Mutating a minibinder against a Lacimicrobium CBS domain-containing protein

The target is a CBS domain-containing protein from Lacimicrobium.

Target sequence: MLVKDMKLHLAVHYVNGSDNTQTARALMRRHRIGALLVVDSEKSPTGIITSHDLLEVDDFVCTPVSLHASSPLITVTPDDSIRRVSELMMKQHCHHLVVVSGSEVTGMLSSLDIVNFYLQAYSTE

Starting binder sequence: QESDDEFVLRLFFRILRFAFEYLERLKNAGLLFSDEDERAYRFLLAVAKEYRKAKKKGKSPIEAFRENRRIFRAFARRQ

All structures and binding outcomes described here are computed predictions, and none has been measured in an experiment.

Trial 1 is F75A, in the binder's third helix, where the phenylalanine rests on target L119. Predicted binding is about unchanged, and the starting design remains the incumbent. A75 has no lasting contact and binder F72 also leaves L119, while binder L16 and R73 pick up target V115 and Y122, respectively. The ring appears dispensable, perhaps because other contacts compensate.

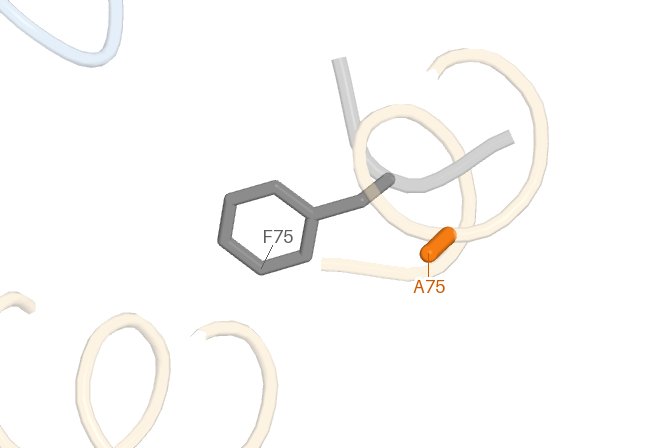
F75A with the old binder laid onto the new pose, the old side chain gray and the new one orange; target residues, blue in close-ups, are too distant to be drawn here. Throughout, dashed lines are the polar contacts of just the one model drawn; a bond that most other predictions lack is treated as absent in the text.

Trial 2 makes F18L in the first helix, where the ring touches target M89, M90, H93, C94, H95 and S111. The prediction stays level, and the mutation is not kept. L18 retains only M90 and H95, while binder R25 and L26 reach target L55. A smaller hydrophobic side chain seems able to cover enough of this patch.

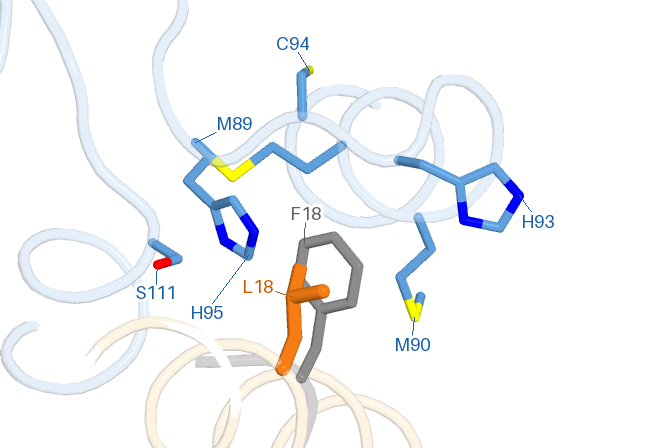
F18L with target M89, M90, H93, C94, H95 and S111.

Trial 3 combines L9W+L26H+L31M+F33Q. Binder L9 touches target Y122, and L26 touches target S51 and H52. In the binder's loop, L31 meets target L55 and F33 lies against target R25, M28, R29 and S51. The result is a predicted loss, so the incumbent stands. The variant cannot be placed reliably on the target. Making two hydrophobic contact residues polar is a plausible cause, but no single mutation can be blamed.

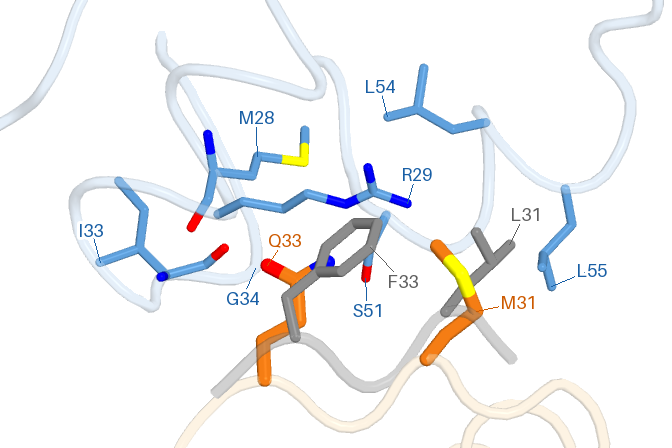
F33Q and L31M with target residues including M28, R29, S51 and L55.

Trial 4 is F12H+F18L+R25S+L31H. Binder F12 lies against target Y118 and L119, F18 covers the patch around target M90, binder R25 grazes target H52 and H95, and L31 meets target L55. A large predicted loss follows, and the set is dropped. The binding arrangement is again too uncertain to read. Since F18L alone is tolerated, suspicion falls on the others, particularly the polar histidines replacing hydrophobic contacts.

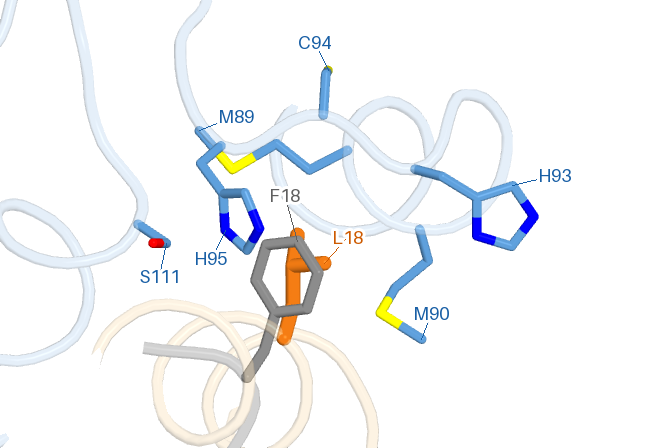
F18L, from the combined mutations, with target M89, M90, H93, C94, H95 and S111.

Trial 5 tests R14Q+D35E+R69K+F72W. Binder R14 touches target M90 and F72 touches target L119, while D35 and R69 form salt bridges with target R32 and E125, respectively. There is no clear predicted gain or loss, and the incumbent stays. Q14, E35 and W72 keep the same partners, which may explain the tolerance. K69 lets go of E125 without an evident net cost.

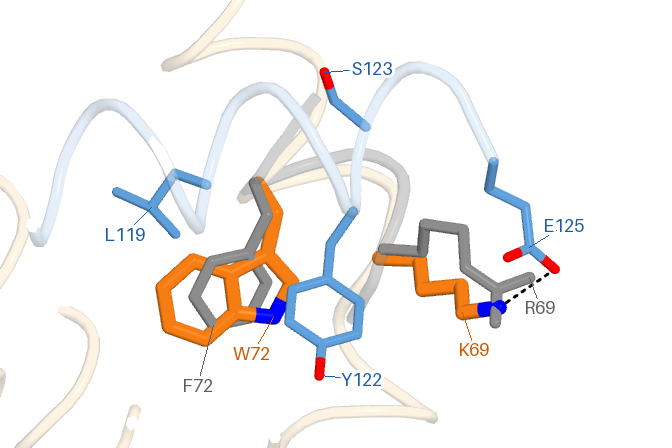
R69K and F72W with target L119, Y122, S123 and E125.

Trial 6 makes F7Y near the start of the first helix, where the ring leans on target R83. This brings a predicted gain and becomes the incumbent. Y7 keeps the R83 contact and adds a hydrogen bond to target E87, which binder L11 now touches too. The likely benefit is that tyrosine preserves the aromatic surface while offering a hydroxyl to a nearby carboxylate.

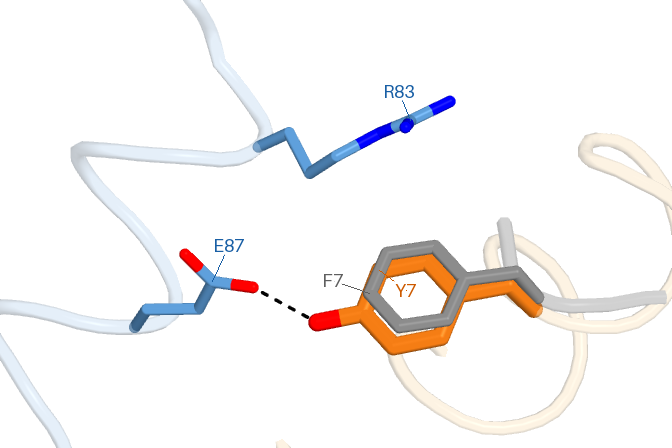
F7Y with target R83 and E87.

Trial 7 is R14Q+Y22E+F72W. Binder R14 touches target M90, Y22 lies against target H52, H95 and H96, and F72 meets target L119. The combination yields a predicted gain, and all three mutations carry forward. E22 hydrogen bonds to H52 and still touches H95, Q14 only brushes M90, and W72 stays on L119. The other two mutations appeared in the neutral trial 5, so Y22E is a plausible contributor, perhaps fitting among the histidines better than a bulky ring, but its effect is not isolated.

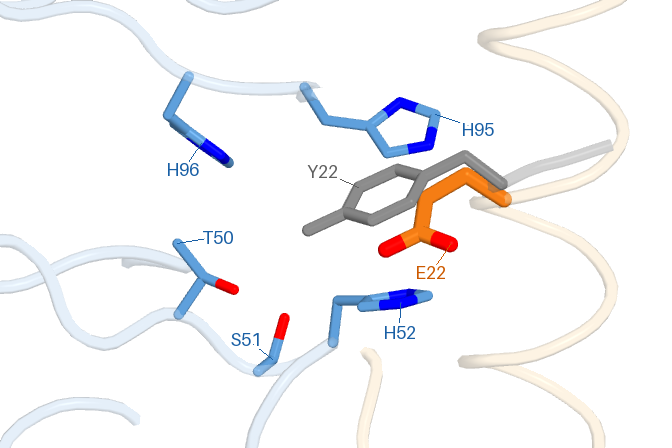
Y22E with target T50, S51, H52, H95 and H96.

Trial 8 puts V8D+I15V+L23Y into the first helix. Binder V8 touches target Y118, I15 sits among target S86, M89, M90, S111, I114 and Y118, and L23 has no regular partner. Predicted binding holds steady, so the set is not adopted. D8 forms a salt bridge with target R83 and Y23 reaches target L112, but the shorter V15 gives up M89 and Y118. These changes may cancel out.

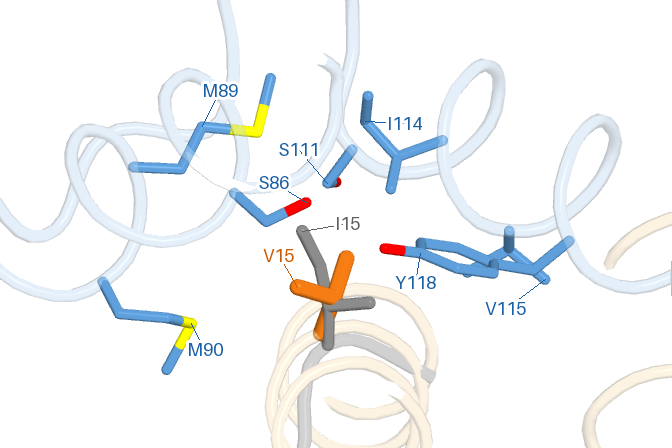
I15V with target S86, M89, M90, S111, I114, V115 and Y118.

Trial 9 is F43M, at a second-helix position with no persistent target contact. The prediction hardly moves, and F43 stays. Methionine finds no partner either, consistent with a hydrophobic swap that the target scarcely feels. Binder R69 loses its hydrogen bond to the backbone of target E125 at no apparent cost.

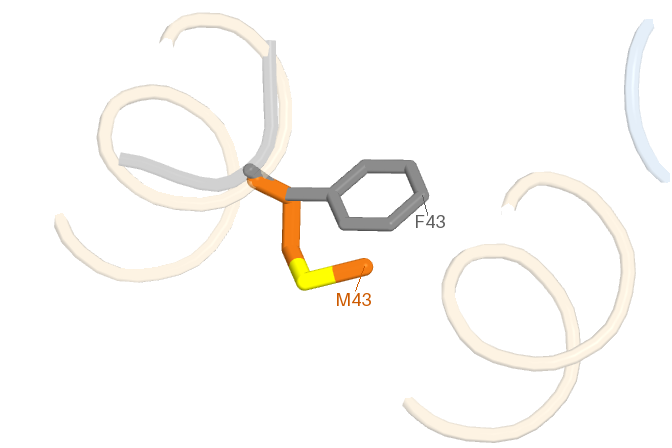
F43M, with no target residue near enough to be drawn.

Trial 10 makes A40S in the second helix, where alanine touches target L112. Neither a gain nor a loss is predicted, leaving the incumbent in place. S40 keeps that contact, and binder L23 also reaches L112. Serine is probably small enough to fit, but its hydroxyl gains no hydrogen bond to the target.

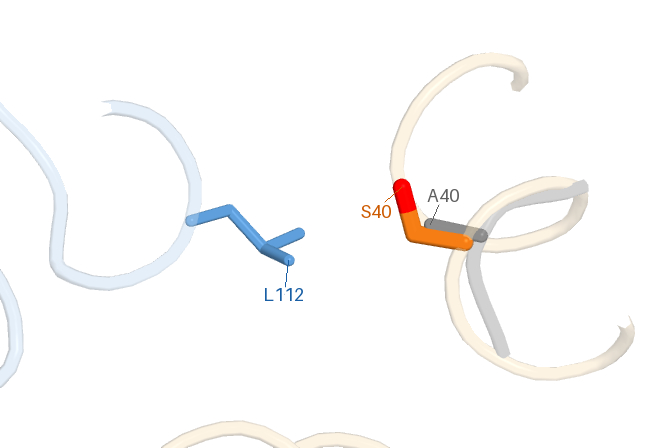
A40S with target L112.

Trial 11 tests R69M in the third helix, where arginine lies against target E125 and hydrogen bonds to its backbone. The mutation gives a predicted loss and is discarded. M69 touches target Y122 instead, and binder F65 loses target L119. Methionine's side chain cannot donate the hydrogen bond, but that bond also disappears harmlessly in trial 9, so the contacts do not fully explain the result.

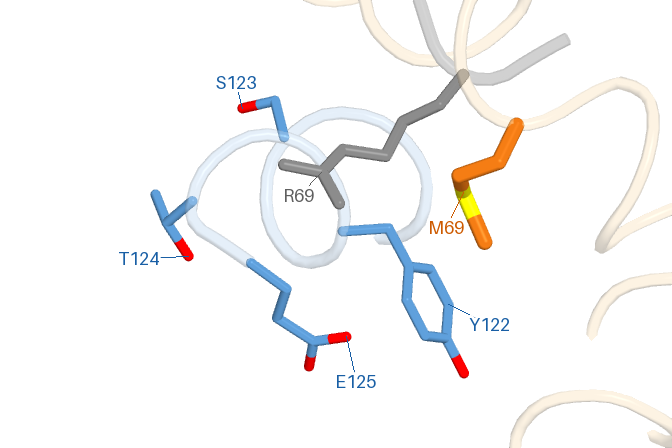
R69M with target Y122, S123, T124 and E125.

Trial 12 is E22V, replacing the glutamate that hydrogen bonds to target H52 and touches target H95. Predicted binding is much the same, and E22 is retained. V22 touches both histidines without the hydrogen bond, while binder R25 gains target L55 and binder Q79 bonds to target N116. A negative charge at position 22 seems unnecessary.

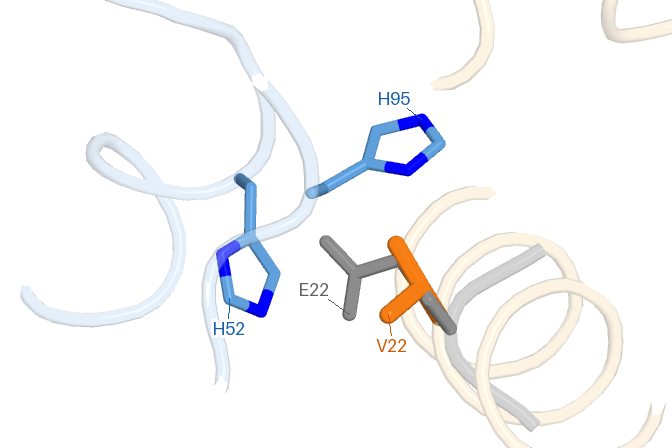
E22V with target H52 and H95.

Trial 13 makes E22L at the same site beside target H52 and H95. This too is neutral in the prediction and is not kept. L22 touches both histidines, as valine does. With three different side chains performing alike, any benefit from this position in trial 7 may owe more to removing tyrosine than to adding glutamate.

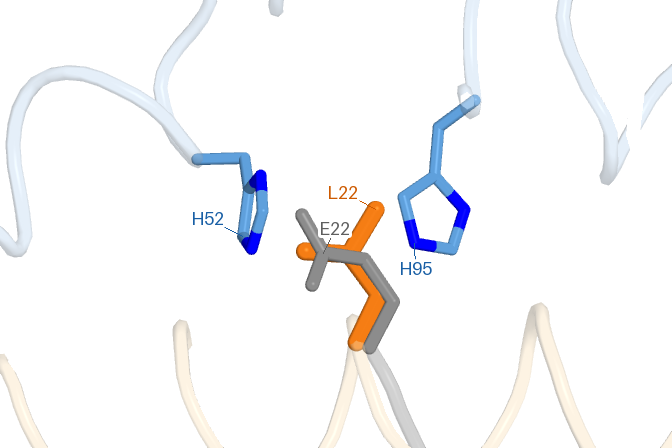
E22L with target H52 and H95.

Trial 14 is Q14F, where the first-helix glutamine only skims target M90. The outcome is a predicted loss, so Q14 remains. F14 settles against M90, but binder V15's predecessor at that site, I15, and binder F18 both lose that methionine, and binder A19 loses target S111. The rigid ring seems to win its contact at its neighbours' expense, something the more flexible arginine and glutamine avoid.

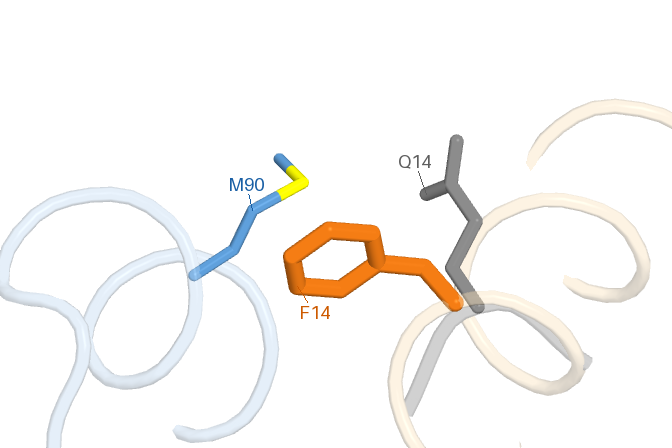
Q14F with target M90.

Trial 15 tries A76W in the third helix, where alanine makes only glancing contact with target N116, L119 and Q120. The prediction is a tie, and the incumbent holds. W76 hydrogen bonds to N116 and rests on L119, but binder L16 loses target V115 and binder F65 loses L119. The added bulk appears to redistribute contacts with no net benefit.

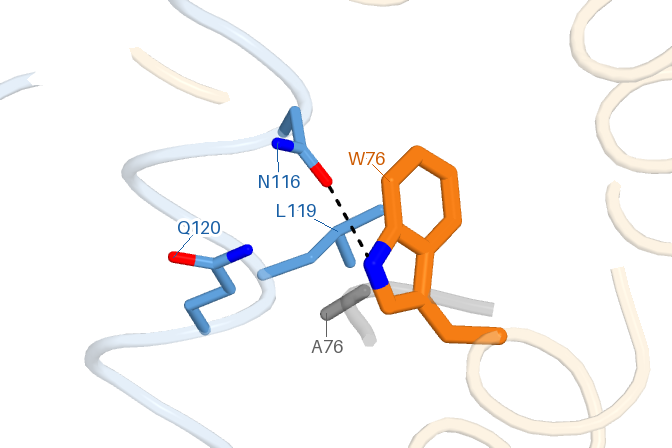
A76W with target N116, L119 and Q120, the old binder laid onto the new pose.

Trial 16 is V8D+I15V+L23Y+V47L. Binder V8 touches target Y118 and I15 sits in the patch around target M90 and I114, while L23 and V47 lack stable partners. A predicted gain makes this the new incumbent. D8, V15 and Y23 behave as in trial 8. In the second helix, L47 just reaches target V115 and L119, F43 gains L119, and L44 gains target L112. Only V47L separates this variant from trial 8, so it makes the difference in this background, possibly by seating the second helix better.

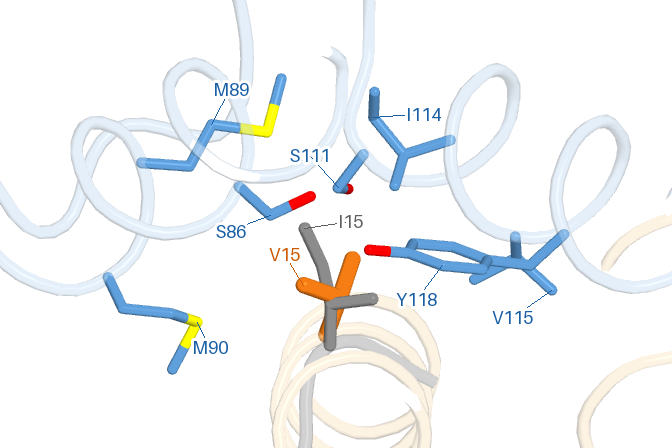
I15V, from the combined mutations, with target S86, M89, M90, S111, I114, V115 and Y118.

Trial 17 combines A19M+F33M+R69P+A76L. Binder A19 touches target S111, F33 covers target R25, M28 and R29, R69 grazes target Y122 and E125, and A76 meets target L119. Little changes in predicted binding, and none of the mutations is kept. M19 extends to target L112 and V115, and L76 to target N116 and Q120, while M33 loses target R25 and P69 has no lasting partner. The added contacts may offset those losses and any strain from proline in a helix.

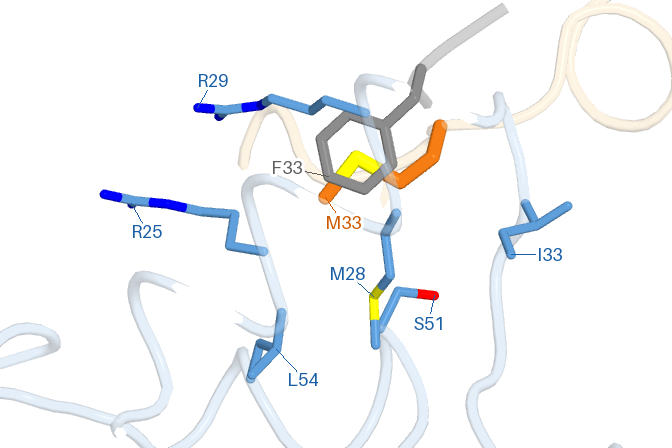
F33M with target R25, M28, R29, I33, S51 and L54.

Trial 18 makes D5L near the start of the first helix, where aspartate scarcely reaches target Y122. The predicted gain is large, and the mutation is kept. L5 lies against target Y122 and T124, and binder D8 now touches and hydrogen bonds to Y122, although binder F65 loses it. Leucine probably suits the aromatic surface better than a carboxylate, which is costly to shield from water.

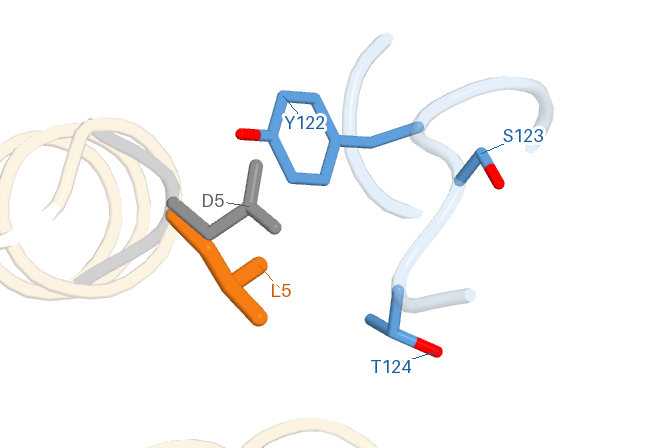
D5L with target Y122, S123 and T124.

The best design overall carries D5L+F7Y+V8D+R14Q+I15V+Y22E+L23Y+V47L+F72W. It shows a large predicted gain over the start, and its interface is modelled with confidence.

Final binder sequence: QESDLEYDLRLFFQVLRFAFEEYERLKNAGLLFSDEDERAYRFLLALAKEYRKAKKKGKSPIEAFRENRRIWRAFARRQ

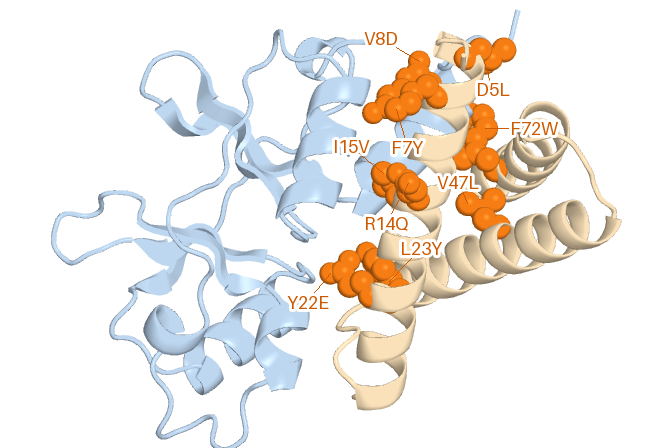
The whole final complex, with the target pale blue, the binder pale orange and the side chains that differ from the start as orange spheres.

Against this target, the predictions favor a first helix with a mostly hydrophobic contact face. Binder L11, V15 and F18 cover the region around target S86, M90 and H95, while F12 and L16 cover the region around target V115 and L119. The clearest preferences are leucine at binder position 5, against target Y122, and tyrosine at 7, resting on target R83 and bonding to target E87. Binder D8 adds polar links to R83 and Y122, though its own contribution is untested. Position 18 accepts phenylalanine or leucine, and position 22 accepts glutamate, valine or leucine beside the target histidines.

Beyond that helix, the predictions favor leucine at binder position 47, at least alongside D8, V15 and Y23, with binder F43 and L44 on target L112 and binder F65, R69 and W72 around target L119. They disfavor phenylalanine at 14 and methionine at 69. They also suggest keeping binder positions 12, 26, 31 and 33 hydrophobic, although polar replacements there are tested only in combination. An added contact is most promising when it leaves the neighbouring hydrophobic contacts largely intact.